Designing a small helical binder for SirA

A tyrosine stands out on one helix of our target, SirA, the sporulation inhibitor of replication protein from Salipaludibacillus. Its broad ring lies against a 64-residue minibinder, which we vary one replacement at a time. Every structure and binding outcome here is computed, and none is measured.

Target sequence: MRNYEIVLIEEEVAHMYHGMEKKLFHLFKENNCSQGVLKAITTNQIEYITKPYSRENLDHYIHQFFFHNKAYSYSKYEHTLYDRRENSYAKLEMHPDKMILTAEGAIDAETRFFEVLRSFHSYFLAINYEENKYGWLKPIRVVNFMQDK

Starting binder: NGKRKVNREDMILLIYLYIDLVKEIRERYPELSEEEVVELARKKLEKVIEDNGLDVTAEEVMAI

The predicted pose of the binder on its target:
Amino acid sequence: MRNYEIVLIEEEVAHMYHGMEKKLFHLFKENNCSQGVLKAITTNQIEYITKPYSRENLDHYIHQFFFHNKAYSYSKYEHTLYDRRENSYAKLEMHPDKMILTAEGAIDAETRFFEVLRSFHSYFLAINYEENKYGWLKPIRVVNFMQDK
Amino acid sequence: NGKRKVNREDMILLIYLYIDLVKEIRERYPELSEEEVVELARKKLEKVIEDNGLDVTAEEVMAI
């Protein structure tokens, strides 16, 4: 079973720490492992570098993307893909400040959720705390202007 | 005044410094409680702030 936490990072922070995502991860990892005063401290610090995603709009967007798919089940703020033939399962739970993606079996189902999420917004960061894995759902792009004389 | 104002970018760097200090203290002193780690990291951050003449307190970084 794979568990992902998905958060929207502020654009300036994402660009500021492009190539240094390990530092972003360490903040989230401390919060995940803490229980007392340090959890309160790191919760505030996470709020400082993240932004609320448009939960209502994204909920509708995901539903419109998948409603015709027979493997898809929906209730408000909860989306499930289950392909019994491929033994691929994923459930996306949408909280006000983050999303939780739980997946089992083949990676097809969670990959489909990653695809719809990255098409909605840049700067979603996915974190798997158990495996110490993290990454952007969409690559951070640097715009380079080339000038010719 | 003699102190430098802290902008958003500086604040983000101080947040990461605090977390690095917490990680280092946990590794060096695994016997410390969470409260002891928090206080030691606060003192170390306060020293860095003072040494750099920054117009912010360690408490403000922690309570952001």
């Amino acid at each position: 079973m794979r568990n992902y936490e998905i958060v929207l990072i502020e654009e300036e922070v994402a660009h500021m720490y492009h190539g240094m995502e390990k530092k972003l991860f360490h903040l989230f990892k401390e919060n995940n492992c803490s229980q007392g005063v340090l959890k309160a401290i790191t919760t505030n610090q996470i709020e400082y570098i993240t932004k609320p995603y448009s939960r209502e709009n994204l909920d509708h967007y995901i539903h419109q993307f998948f409603f015709h798919n027979k493997a898809y089940s929906y209730s408000k703020y909860e989306h499930t893909l289950y392909d019994r033939r491929e033994n691929s399962y994923a459930k996306l739970e949408m909280h006000p400040d983050k999303m939780i993606l739980t997946a089992e079996g083949a990676i097809d189902a969670e990959t489909r959720f990653f695809e719809v999420l990255r098409s909605f917004h840049s700067y979603f960061l996915a974190i798997n705390y158990e495996e110490n894995k993290y990454g952007w759902l969409k690559p951070i792009r640097v715009v380079n202007f080339m000038q010719d004389k | 005044n003699g102190k430098r104002k802290v902008n958003r970018e500086d604040m983000i760097l101080l947040i990461y410094l605090y977390i690095d200090l917490v990680k280092e203290i946990r590794e060096r002193y695994p016997e410390l409680s969470e409260e002891e780690v928090v206080e030691l990291a606060r003192k170390k951050l306060e020293k860095v702030i003072e040494d750099n003449g920054l117009d912010v307190t360690a408490e403000e970084v922690m309570a952001i």

That tyrosine is target Tyr48. The binder's first helix runs from there past target Leu27 toward Glu30, while its second helix meets target Val37 and Leu38. Each mutant is made from, and compared with, the working design, meaning the best so far.

Problem. How does binding shift, if at all, with methionine in place of Ile12 on the binder's first helix?

Solution. Predicted binding hardly shifts, so Ile12 stays. Isoleucine rests against target Met16, Tyr17 and Tyr48. Methionine keeps these, reaches target Val13 and Ile49, and adds a backbone hydrogen bond with Tyr17. Losses elsewhere, including the salt bridge from binder Asp20 to target Lys23, may cancel the gains.

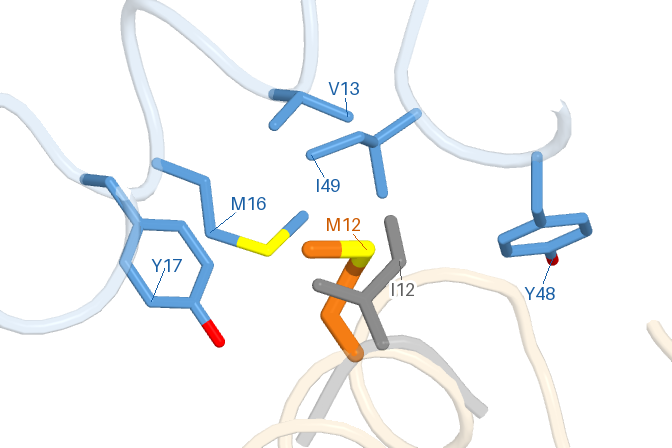
Methionine (orange) in place of Ile12 (gray), with target Val13, Met16, Tyr17, Tyr48 and Ile49 in blue. These views use one predicted model apiece and draw its polar contacts as dashes; the text follows the consensus of the predictions, so the two can differ.

Problem. Should we expect worse binding with histidine in place of Arg26, late in the first helix?

Solution. Yes, it is predicted to be worse. Arginine forms a salt bridge with target Glu30. Histidine, shorter and mostly uncharged, probably cannot, although this mutant yields no reliable bound structure to check.

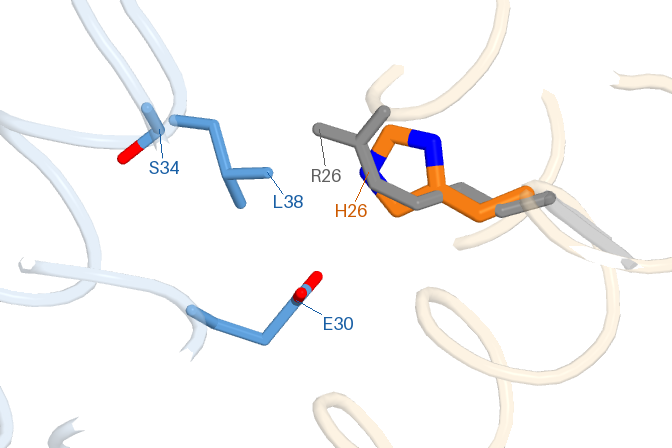
Histidine in place of Arg26, with target Glu30, Ser34 and Leu38.

Problem. If built, would a mutant with arginine in place of Glu34, on the second helix, beat the working design?

Solution. Probably not; it is predicted to fall short. Glutamate hydrogen-bonds to the backbone of target Gly36, Val37 and Leu38. Arginine's placement is uncertain, but backbone amides at the start of a helix generally prefer a negative partner.

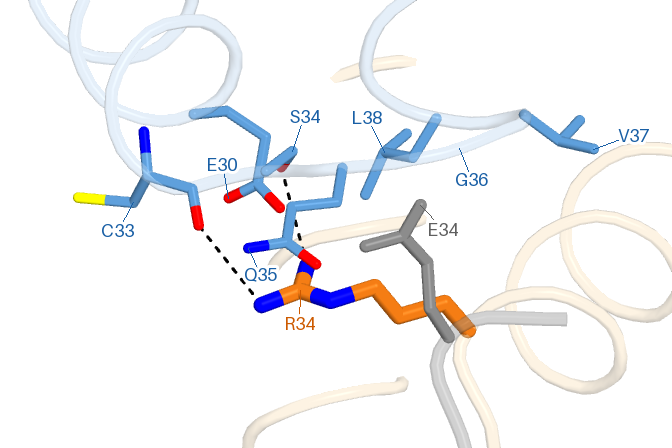
Arginine in place of Glu34, with the target stretch from Cys33 to Leu38.

Problem. Does isoleucine in place of Tyr18, midway along the first helix, bring stronger binding?

Solution. No, computed binding weakens. The tyrosine lies against target Ile41. A branched side chain may substitute poorly for a flat ring, though the mutant's geometry is too unsure to confirm it.

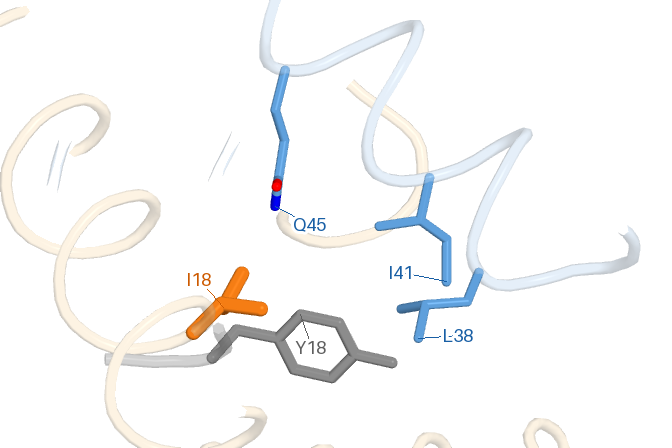
Isoleucine in place of Tyr18, with target Leu38, Ile41 and Gln45.

Problem. With serine in place of Val22 on the first helix, would the binder hold on more firmly?

Solution. No, less firmly, by prediction. Valine touches target Leu38, and a small polar serine presumably offers that leucine too little greasy surface. No dependable model shows where it ends up.

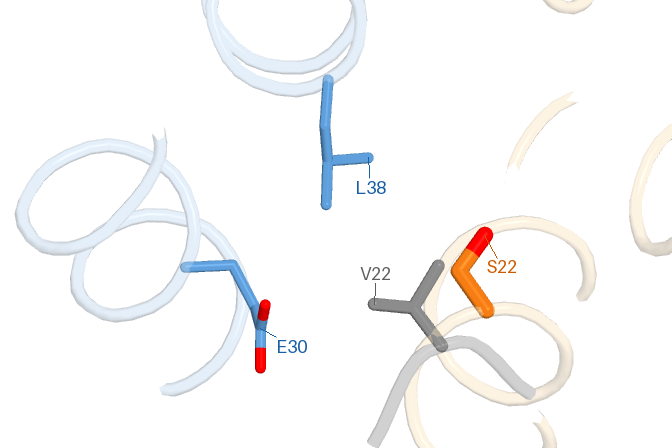
Serine in place of Val22, with target Glu30 and Leu38.

Problem. Which way does binding move with lysine in place of Ile19, one turn earlier?

Solution. The prediction moves downward. Isoleucine nestles against target His26 and Leu27. The mutant cannot be placed with confidence, but burying a charge beside a leucine is likely to be costly.

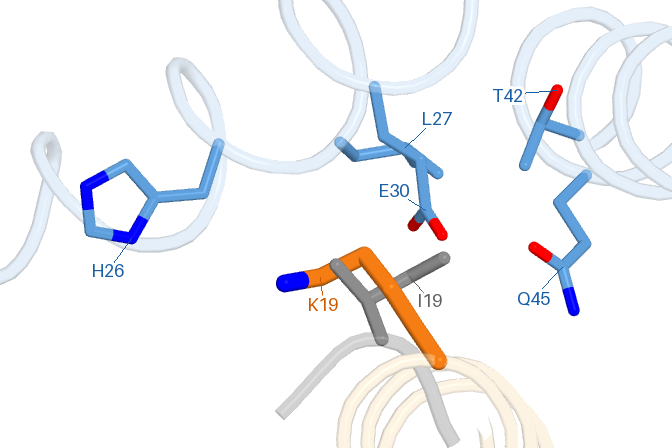
Lysine in place of Ile19, with target His26, Leu27 and Glu30.

Problem. Should tyrosine in place of Val38, on the second helix, bind worse than the working design?

Solution. Yes, far worse in the prediction. Valine fits against target Val37, Leu38 and Ile41. A bulky ring plausibly crowds this cluster, an inference from the valine's surroundings since the mutant's are unresolved.

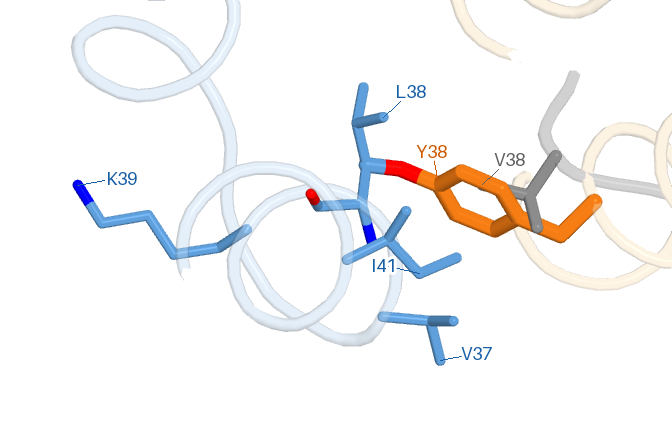
Tyrosine in place of Val38, with target Val37, Leu38, Lys39 and Ile41.

Problem. Suppose we build lysine in place of Val22. Would it outdo the working design?

Solution. Probably not; predicted binding falls far short, with no trustworthy arrangement of the complex. Like serine, lysine brings polarity to the contact with target Leu38, and its length and charge may add to the penalty.

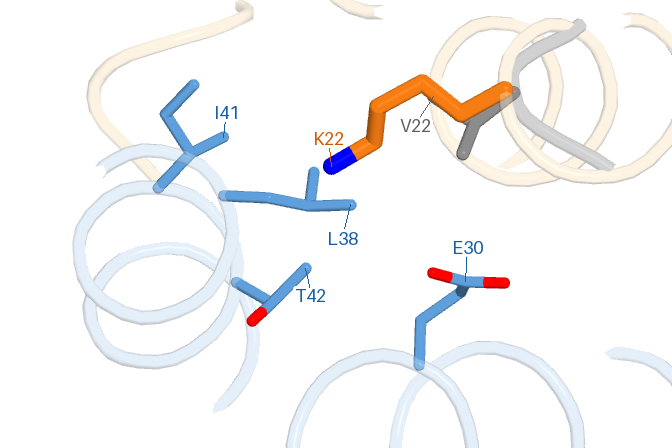
Lysine in place of Val22, laid onto the earlier design's pose, with target Glu30, Leu38, Ile41 and Thr42.

Problem. Does alanine in place of Ile12 strengthen binding?

Solution. No, modelled binding weakens greatly, and the bound position becomes uncertain. A methyl group probably cannot fill the space among target Met16, Tyr17 and Tyr48 that both isoleucine and methionine occupy.

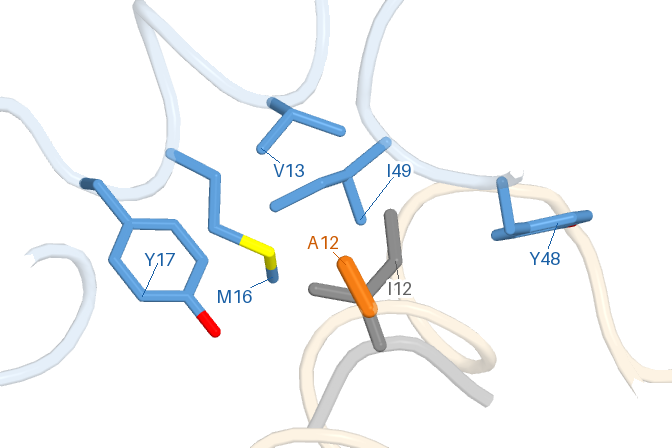
Alanine in place of Ile12, with target Met16, Tyr17 and Tyr48.

Problem. Given threonine in place of Ile15 on the first helix, would the binder grip more firmly?

Solution. No, it is expected to grip about as firmly, and Ile15 stays. Isoleucine meets target Gln45 and Tyr48, whereas threonine keeps only Gln45. Adjustments elsewhere, such as binder Val22 reaching target Glu30, may compensate.

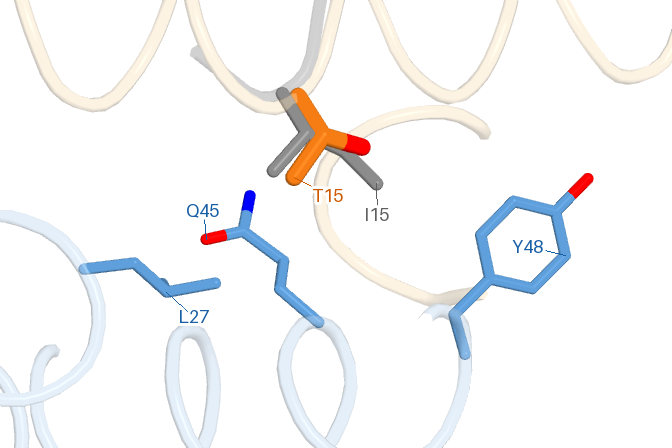
Threonine in place of Ile15, with target Leu27, Gln45 and Tyr48.

Problem. How does binding respond to tyrosine in place of Ile64, the binder's last residue?

Solution. It is predicted to drop. From the terminal loop, isoleucine leans on target Gln45 and Tyr48. The larger ring may not fit there, but the modelled complex is too doubtful to say.

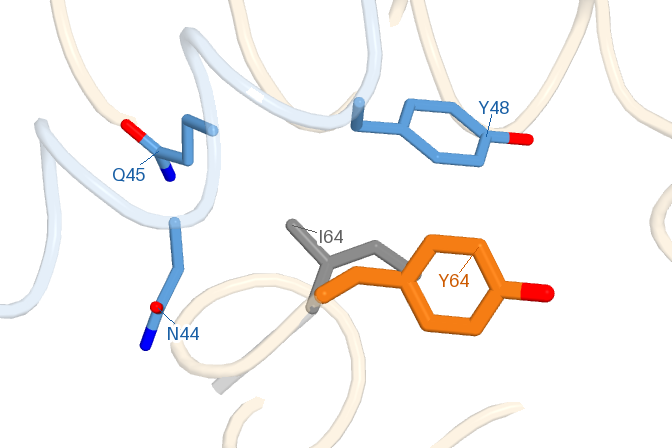
Tyrosine in place of Ile64, with target Asn44, Gln45 and Tyr48.

Problem. Should we expect worse binding with proline in place of Ile64?

Solution. No, predicted binding is far better, and this mutant becomes the working design. Proline keeps target Gln45 and Tyr48 and adds Asn44, which binder Ala63 now touches too. Binder Val61 gains a backbone hydrogen bond to target Gln45, and binder Lys23 a hydrogen bond to target His26. The compact, rigid ring may settle the chain's end against the target helix.

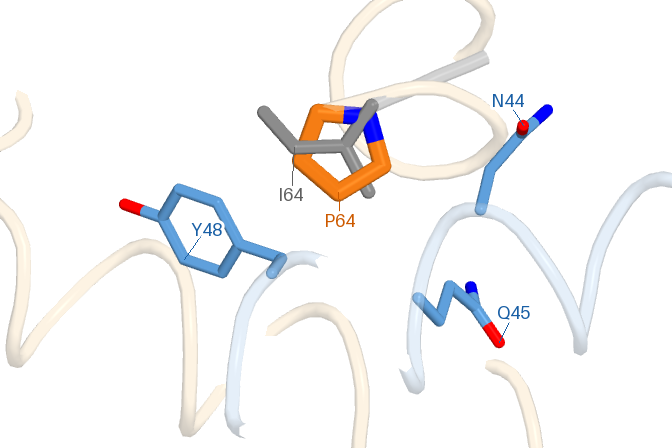
Proline in place of Ile64, with target Asn44, Gln45 and Tyr48.

Problem. If built, would glutamine in place of Ile15 beat this new working design?

Solution. Probably not; it is computed to fall far short. Glutamine keeps target Gln45 but loses Tyr48, and binder Lys23 no longer rests on target His26. Threonine also loses Tyr48, harmlessly in the starting design, so that loss alone explains little. Perhaps the position prefers a compact side chain branched near the backbone.

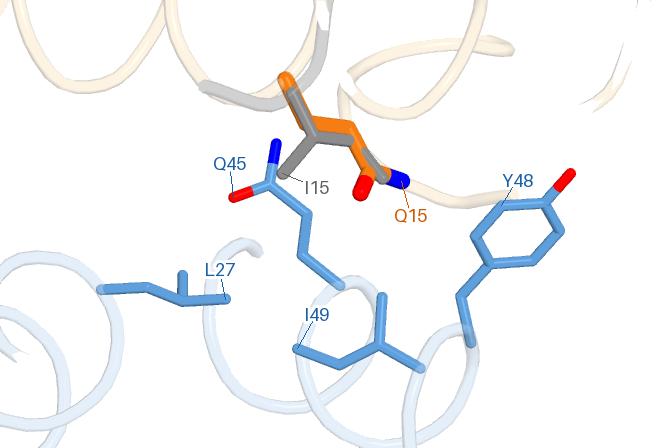
Glutamine in place of Ile15, with target Leu27, Gln45, Tyr48 and Ile49.

Problem. With Pro64 in the binder, does lysine in place of Val22 bring stronger binding?

Solution. No, predicted binding again weakens sharply. Lysine trades contact with target Leu38 for a salt bridge to target Glu30. Meanwhile binder Tyr18 leaves target Ile41, and binder Glu34 loses its hydrogen bond to target Gly36. The new charge pair apparently cannot repay the disturbed fit.

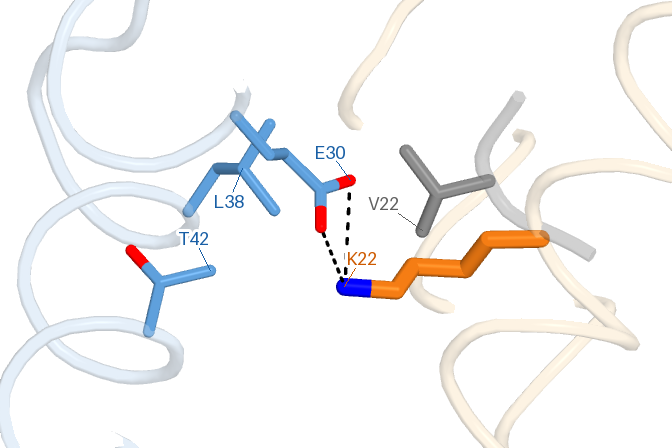
Lysine in place of Val22, with target Glu30, Leu38 and Thr42.

Problem. Would this same working design hold more firmly with arginine in place of Glu34?

Solution. No, its predicted hold is looser. Here glutamate hydrogen-bonds to the backbone of target Gly36 and lies against Leu38, while arginine finds no lasting partner. This supports the idea that the spot needs a hydrogen-bond acceptor.

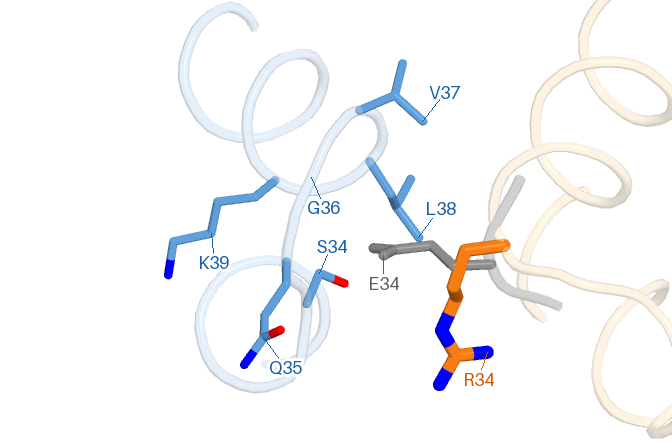
Arginine in place of Glu34, with the target stretch from Ser34 to Lys39.

Problem. How does binding shift, if at all, with leucine in place of Val38?

Solution. Computed binding shifts downward. Leucine retains target Val37 and Leu38 but loses Ile41, and binder Ile19 and Val22 part from target His26 and Leu38, respectively. Together with the tyrosine mutant, this suggests that extra bulk pushes the surfaces apart.

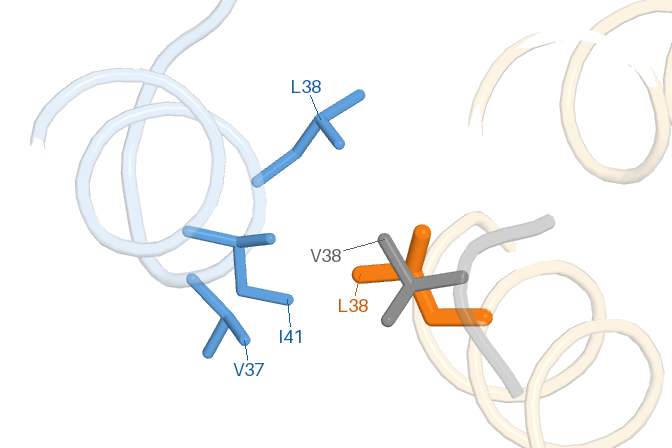
Leucine in place of Val38, with target Val37, Leu38 and Ile41.

Problem. Should phenylalanine in place of Tyr16, on the first helix, bind worse than the working design?

Solution. No, it is predicted to bind better, and Phe16 joins Pro64 in the working design. Before this replacement, the tyrosine touches only target Lys23. Phenylalanine also reaches target Tyr17, Leu24, Leu27 and Ile49. Without the hydroxyl, the ring can presumably sink into this largely hydrophobic pocket, outweighing losses such as the hydrogen bond from binder Lys23 to target His26.

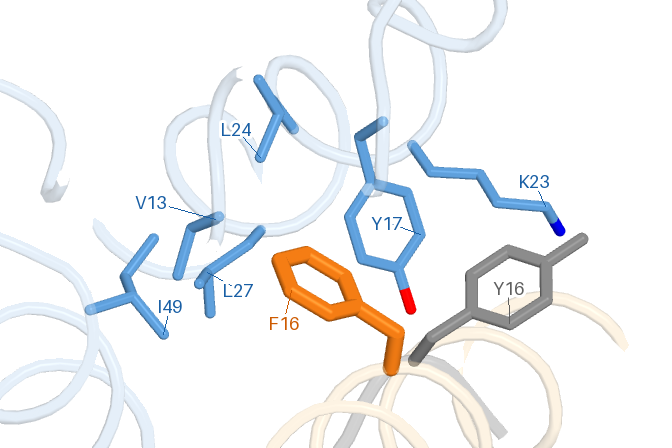
Phenylalanine in place of Tyr16, with target Tyr17, Lys23, Leu24, Leu27 and Ile49.

Problem. Suppose we build arginine in place of Glu9, early in the first helix. Would it come out ahead?

Solution. Probably not; the predictions are about even, and Glu9 stays. Both side chains touch target Met16. Arginine removes a close approach of like charges with target Glu12, but that repulsion may matter little if water screens it.

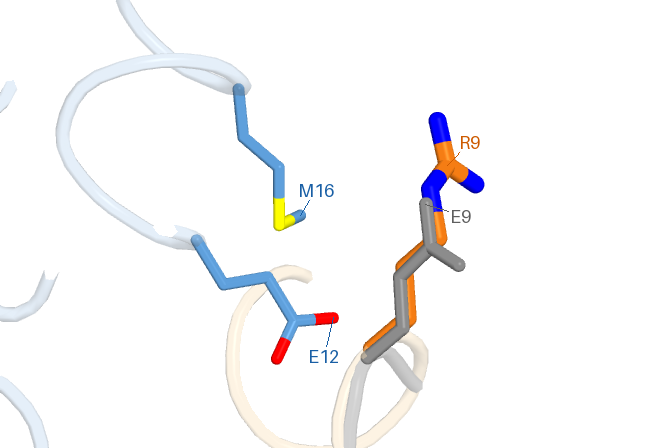
Arginine in place of Glu9, with target Glu12 and Met16.

Problem. Does histidine in place of Tyr18 bring stronger binding?

Solution. No, modelled binding roughly matches the working design, which keeps Tyr18. Histidine exchanges contact with target Ile41 for a hydrogen bond to target Gln45, and binder Met62 gains a backbone hydrogen bond to target Asn44. Since isoleucine fares worse in the starting design, a flat ring may be what suits this position.

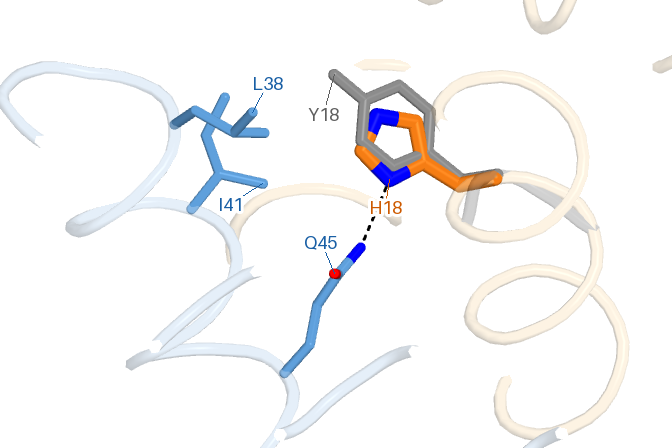
Histidine in place of Tyr18, with target Leu38, Ile41 and Gln45.

The best design of the series carries proline in place of Ile64 and phenylalanine in place of Tyr16. It is predicted to bind far better than the start, and its interface is modelled with confidence.

Final binder: NGKRKVNREDMILLIFLYIDLVKEIRERYPELSEEEVVELARKKLEKVIEDNGLDVTAEEVMAP

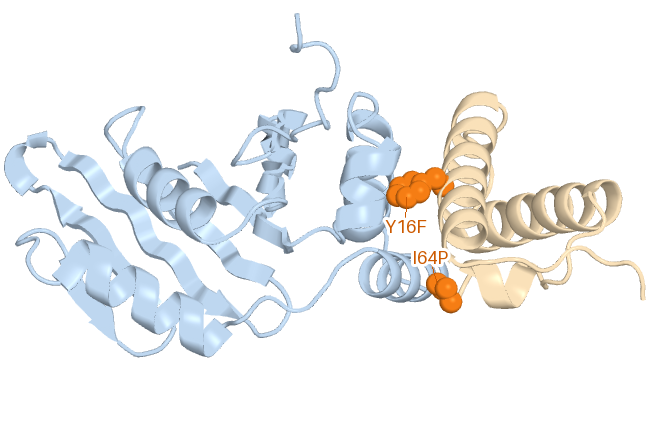
The whole final complex, with the target pale blue, the binder pale orange, and binder Phe16 and Pro64 as orange spheres.

What, then, does SirA want from a binder? The predictions favor a hydrophobic stripe along the first helix. That means isoleucine or methionine at binder position 12, a compact branched residue at 15 near target Tyr48, phenylalanine at 16 for the pocket around target Leu24 and Leu27, and isoleucine at 19. Around target Leu38 and Ile41, they favor valines at binder positions 22 and 38 and a ring at 18. At the chain's end, they prefer proline against target Asn44, Gln45 and Tyr48.

Charge is favored at the edges, with binder Arg26 facing target Glu30 and binder Glu34 meeting the backbone around target Gly36, while binder position 9 accepts either sign. Binder Arg8 and Asp20 also form modelled salt bridges, though no mutant tests them. The predictions argue against shrinking binder position 12, enlarging 38 or 64, reversing the charge at 34, and placing glutamine at 15, lysine at 19 or a polar side chain at 22, even when a new salt bridge comes with it.